# Side-chain substitutions in a minibinder against a FeoA-like domain

The starting design was a 73-residue minibinder that laid two helices and their connecting loop against a ferrous iron transporter FeoA-like domain-containing protein. All structures and binding effects here are model predictions, so experiments might show something different.

Target sequence: MKLEDMKCGDTATVVTVSGSGQLRKRVLDLGLTRGTEVKMIRIAPLGDPVEIELRGYRLTVRKTEASVIELENLVSASDRTESGEAAL

Starting binder: HILKEIARYYIMKFRVKVDDILTIILDKILPEDEDEEDEDSEARLKKIEIRRIVNNILTYISEKIIYIVMLLQ

Predicted complex (target, then binder):
Amino acid sequence: MKLEDMKCGDTATVVTVSGSGQLRKRVLDLGLTRGTEVKMIRIAPLGDPVEIELRGYRLTVRKTEASVIELENLVSASDRTESGEAAL
Amino acid sequence: HILKEIARYYIMKFRVKVDDILTIILDKILPEDEDEEDEDSEARLKKIEIRRIVNNILTYISEKIIYIVMLLQ
């Protein structure tokens, strides 16, 4: 699945960045390298841009960039019981 | 309510432009080798750290702007 497919609150892990040249380089330089955990924070009204959280900071990325980031281990916000953990 | 959502949208668009400018600057001051096999190269890790610092400042400023917008409505 791709980063562009995430919904708000979803978490996943970067598997690979497809594409080539400057697009791939830019995405990797943003911190979206293999094994990086990402969380979808906010999606703009038209689905572009989107705000994600990774490595202790937030980024805003374009849909074109999100379309080349392949993910694994998607955990949907609806499937996660985060409210119980927040009680601590 | 509507004002807050409009402000968040324009902040997101602004942050995209800031990240574009950062990419240009970081490519000039931390040039990378053509050999980009190592996704965790020293140059890339330095670019990521600088990006982390700048984006945390931007997040702080963004939340202050949103807070002010909420007070005005």

On the binder's first helix, Met12 and Val16 covered the target surface around Pro49 and Thr60, while Asp20 and Asp27 formed salt bridges with target Arg62 and Lys25, respectively. Glu39 in the binder's loop paired with target Arg24. On the second helix, Arg44 and Lys47 paired with target Asp29, and Ile48 and Arg51 lay against the patch around target Leu30, Gly31 and Tyr57.

Each substitution was made in the best binder so far, called the template.

## Lysine in place of Ile48

With lysine in place of Ile48, the binder showed a large loss in predicted affinity. Isoleucine had rested against target Gly31, Arg55 and Tyr57, whereas the lysine design could not be placed reliably on the target. A positive charge beside Arg55, replacing a nonpolar contact, is a plausible cause. The starting design remained the template.

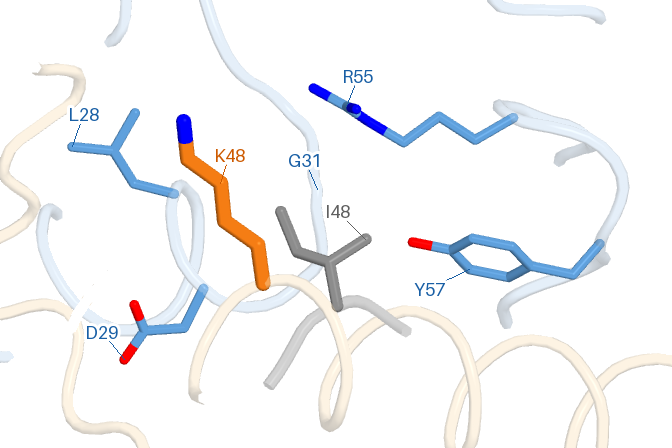
Lysine (orange) in place of Ile48 (gray), laid onto the earlier design's pose, with target residues including Gly31, Arg55 and Tyr57 in blue. Throughout, dashed lines are the polar contacts of just the one model drawn; the text follows the consensus of the predictions, so the two can differ.

## Asparagine in place of Asp19

For the design with asparagine in place of Asp19, the interface was predicted to bind better. The first-helix aspartate had only grazed target Leu59 and Thr60, while asparagine met Leu30 and hydrogen-bonded to the Thr60 backbone. A neutral amide probably suited this partly nonpolar spot better than a charge. Elsewhere, binder Arg52 gained a hydrogen bond to the backbone of target Arg55, and binder Arg15 lost its salt bridge with target Glu51. Asn19 was carried forward.

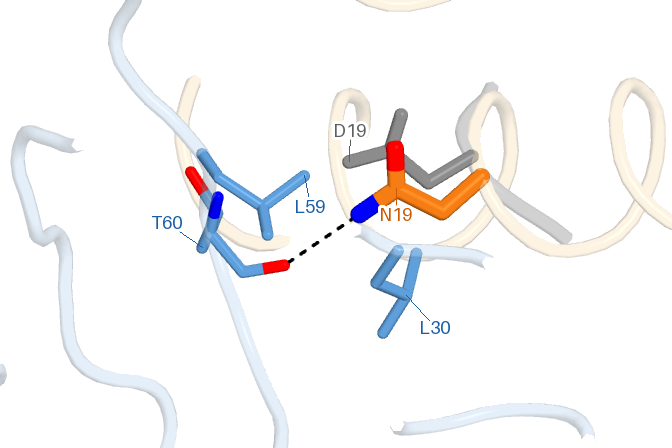
Asparagine in place of Asp19, with target Leu30, Leu59 and Thr60.

## Glutamine in place of Ile48

The design with glutamine in place of Ile48 was predicted to bind less strongly than the template. Isoleucine's contacts with target Gly31 and Arg55 disappeared, and glutamine found no lasting partner. Binder Arg15 regained its salt bridge, but Glu39 lost its own and Met12 lost some packing. Together with the lysine result, this suggested a need for nonpolar character at position 48. Isoleucine stayed.

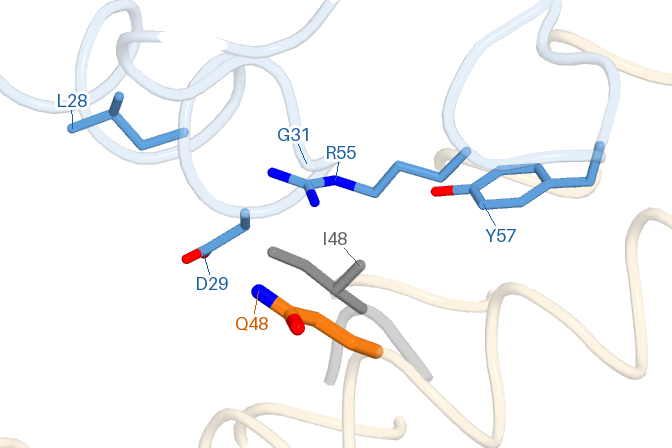
Glutamine in place of Ile48, with target Gly31, Arg55 and Tyr57.

## Methionine in place of Thr23

Methionine in place of Thr23 brought a gain in computed affinity. Threonine, on the first helix, had scarcely reached target Arg26, whereas methionine lay against both Arg26 and Asp29. Its longer, flexible side chain likely spanned the gap to their hydrocarbon portions. Although binder Arg52 lost its hydrogen bond to the target backbone, this design became the template.

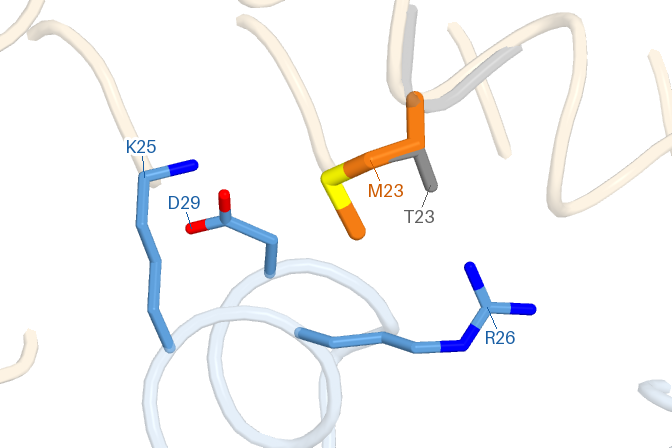
Methionine in place of Thr23, with target Lys25, Arg26 and Asp29.

## Asparagine in place of Asp27

With asparagine in place of Asp27, the modelled interface bound worse. Aspartate had formed a salt bridge with target Lys25 while sitting near the similarly charged target Asp29. Asparagine removed that repulsion but kept only a hydrogen bond to Lys25, apparently a poor trade in this template. Asp27 was retained.

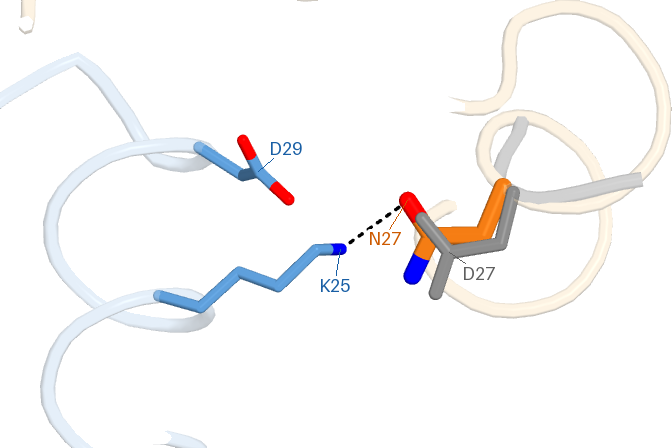
Asparagine in place of Asp27, with target Lys25 and Asp29.

## Valine in place of Arg51

The design with valine in place of Arg51 was expected to bind more strongly. Arginine had touched target Leu30 and hydrogen-bonded to the Asp29 backbone, while valine nestled against Leu30 and Tyr57. A compact hydrophobic group seemed to fit this patch well enough to offset losses elsewhere, including the hydrogen bond from binder Asn19 to target Thr60. Val51 joined the template.

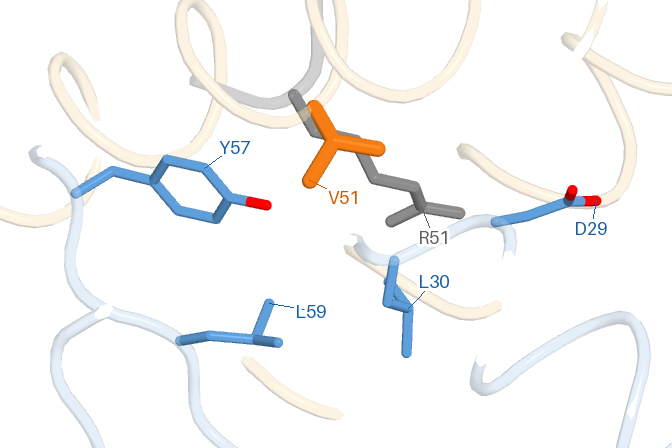
Valine in place of Arg51, with target Asp29, Leu30, Tyr57 and Leu59.

## Proline in place of Ala43

Proline in place of Ala43 left predicted affinity about level with the template. Neither residue made steady contact with the target. Proline often disrupts helices, but it may have been tolerated because this position lay near the start of the second helix. It was not kept.

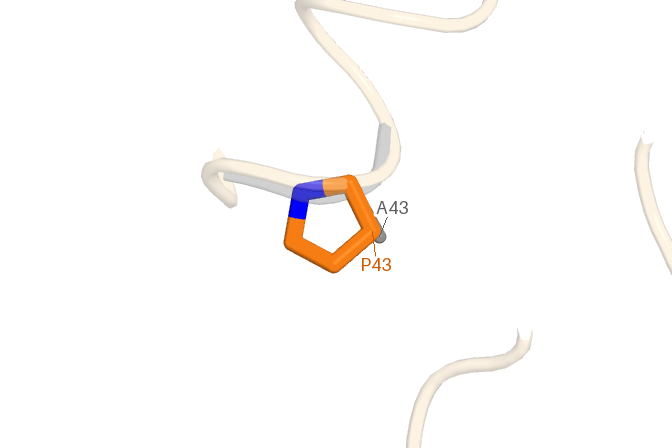
Proline in place of Ala43, with no target residue close enough to draw.

## Tryptophan in place of Arg15

With tryptophan in place of Arg15, the interface was predicted to bind far worse. The first-helix arginine had donated a hydrogen bond to the backbone of target Arg58. Tryptophan leaned against Arg58 and Thr60 without making that bond, and binder Lys17 now sat near the positive charge of target Arg62. The ring's packing probably could not repay these costs, and Arg15 stayed.

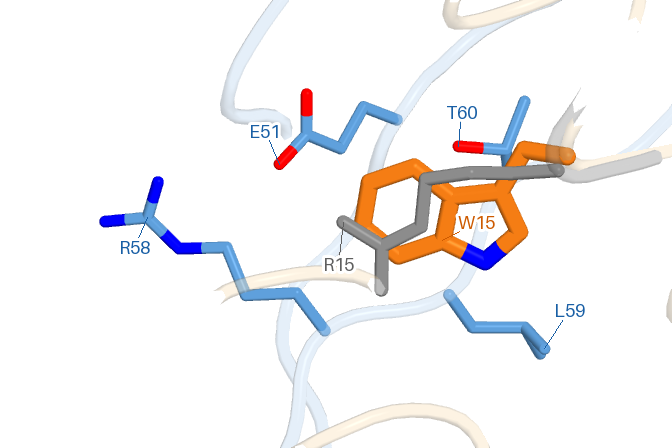
Tryptophan in place of Arg15, with target Glu51, Arg58, Leu59 and Thr60.

## Leucine in place of Val16

The design with leucine in place of Val16 was computed to bind about as strongly as the template. Leucine kept valine's contacts with target Pro49, Thr60 and Arg62 and added Val61, while binder Arg15 recovered its salt bridge. However, binder Tyr9 lost touch with target Pro45, as did binder Asn19 with target Leu30. The gains and losses may have cancelled, and valine remained.

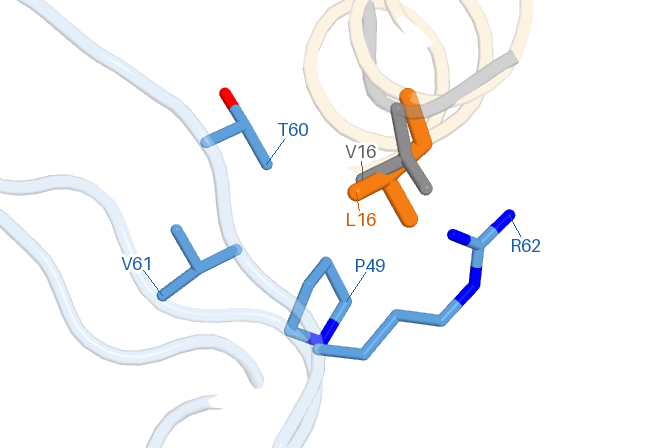
Leucine in place of Val16, with target Pro49, Thr60, Val61 and Arg62.

## Asparagine in place of Asp27, with Val51 present

On the newer template, asparagine in place of Asp27 gave roughly unchanged predicted affinity. The salt bridge with target Lys25 again became a hydrogen bond, and the repulsion from target Asp29 vanished. These contacts did not explain why the earlier penalty was absent. Asp27 stayed.

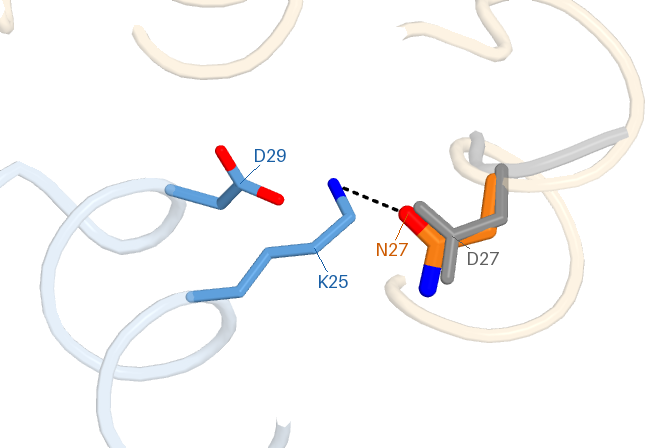
Asparagine in place of Asp27, beside target Lys25 and Asp29.

## Aspartate in place of Glu37

With aspartate in place of Glu37, the modelled interface bound much as before. The loop glutamate had no stable target contact, and aspartate merely brushed target Arg24. Binder Glu36 gained a backbone hydrogen bond to Arg24, and binder Glu32 no longer sat near target Asp29, but neither shift brought an evident benefit. The template was unchanged.

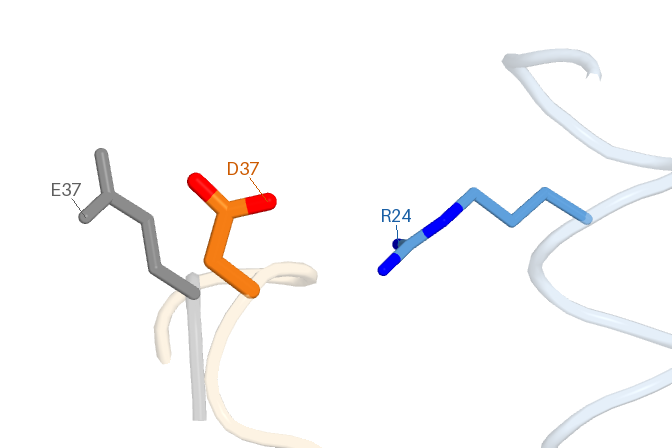
Aspartate in place of Glu37, with target Arg24.

## Tyrosine in place of Val51

The design with tyrosine in place of Val51 was predicted to bind far less strongly. Tyrosine touched target Asp29 and Leu30 but gave up valine's contact with Tyr57. Binder Asn56 also parted from Tyr57, and binder Met12 from target Thr60. Since valine had also beaten arginine, the site seemed to disfavor large side chains. Val51 was retained.

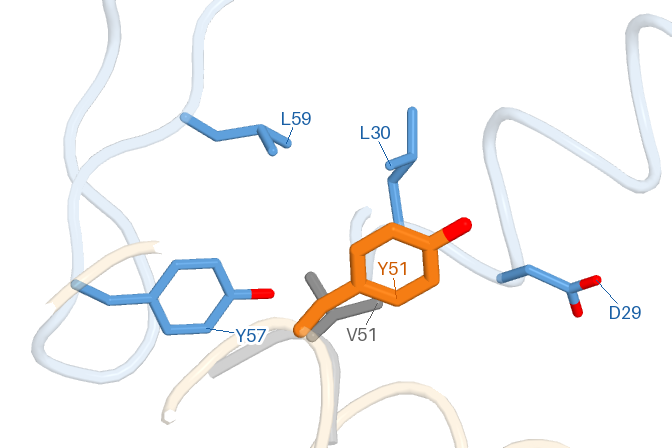
Tyrosine in place of Val51, with target Asp29, Leu30, Tyr57 and Leu59.

## Leucine in place of Arg44

Leucine in place of Arg44 left computed affinity near that of the template. Arginine had lain against target Leu28 and formed a salt bridge with Asp29, whereas leucine simply rested against Asp29. The bridge appeared dispensable, perhaps because binder Lys47 also paired with Asp29. Leucine was not adopted.

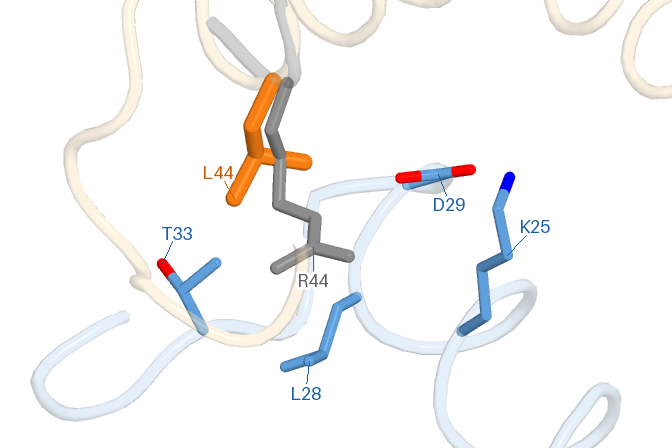
Leucine in place of Arg44, with target Lys25, Leu28, Asp29 and Thr33.

## Serine in place of His1

For the design with serine in place of His1, the interface was predicted to bind better. Neither residue at the binder's N-terminus held a consistent contact with the target, so the contacts offered no explanation. Ser1 was carried forward.

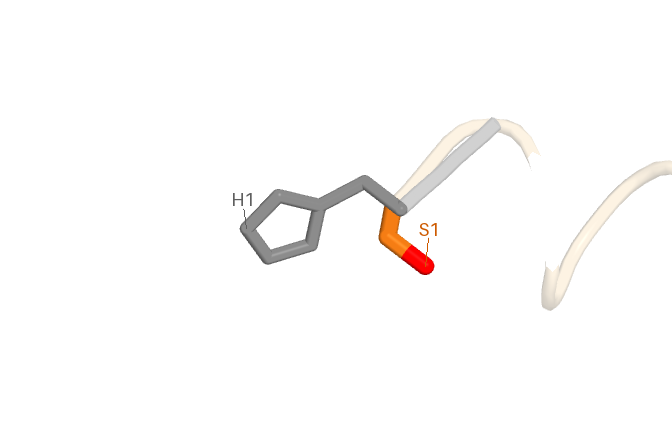
Serine in place of His1, with no target residue close enough to draw.

## Isoleucine in place of Arg44

The design with isoleucine in place of Arg44 was expected to bind about as strongly as the template. Isoleucine only skimmed target Leu28 and Asp29, giving up arginine's closer packing and salt bridge. As with leucine, this suggested that those interactions added little. Arg44 remained.

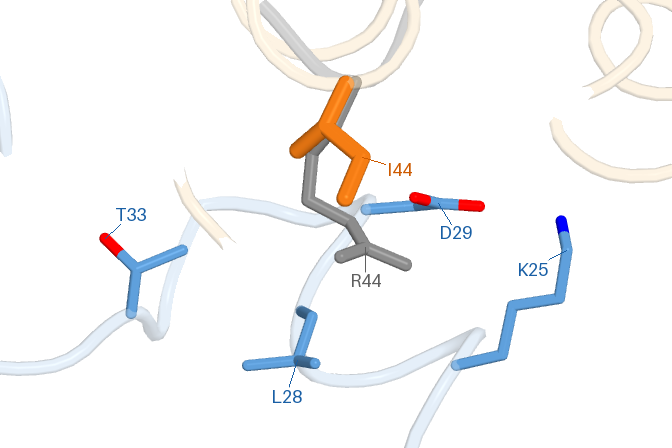
Isoleucine in place of Arg44, with target Lys25, Leu28, Asp29 and Thr33.

## Aspartate in place of Glu37, with Ser1 present

Aspartate in place of Glu37 again produced no clear change in predicted affinity. Neither side chain engaged the target steadily, consistent with a peripheral loop position. Glutamate was kept.

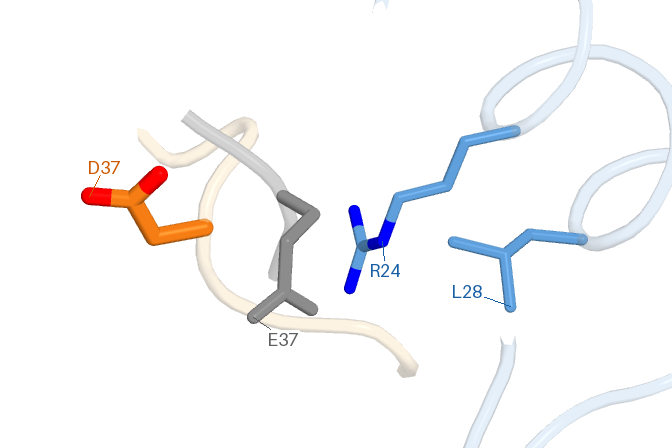
Aspartate in place of Glu37, with target Arg24 and Leu28.

## The design with Ser1, Asn19, Met23 and Val51

The best design combined serine in place of His1, asparagine in place of Asp19, methionine in place of Thr23 and valine in place of Arg51. It was predicted to bind far better than the starting design, with a confidently modelled interface.

Final binder: SILKEIARYYIMKFRVKVNDILMIILDKILPEDEDEEDEDSEARLKKIEIVRIVNNILTYISEKIIYIVMLLQ

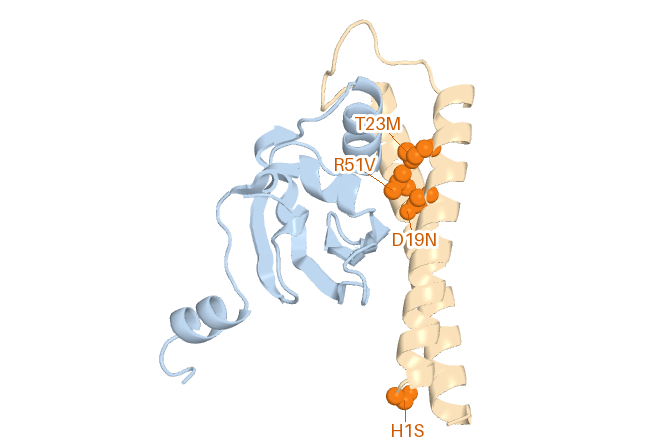
The whole final complex, with the target pale blue, the binder pale orange and the substituted side chains as orange spheres.

## What the predictions favored for this target

The predictions favored uncharged, well-fitted side chains around target Leu30, Gly31 and Tyr57. On the binder, that meant nonpolar isoleucine at 48, compact valine at 51, a neutral amide at 19 and methionine's reach at 23. Arginine at 15, bonded to the target backbone, was strongly preferred to tryptophan.

Binder Met12 and Val16 supplied packing around target Pro49 and Thr60, with leucine also tolerated at 16. Binder Asp20, Asp27, Glu39 and Lys47 supplied complementary charges, though only Asp27 was varied, and its advantage depended on the template. Met12 was likewise untested. Positions 37, 43 and 44 tolerated the replacements tried, and the benefit of Ser1 remained unexplained.

The choices to avoid, according to the predictions, were polar or charged residues at binder position 48, bulky residues at 51 and tryptophan at 15.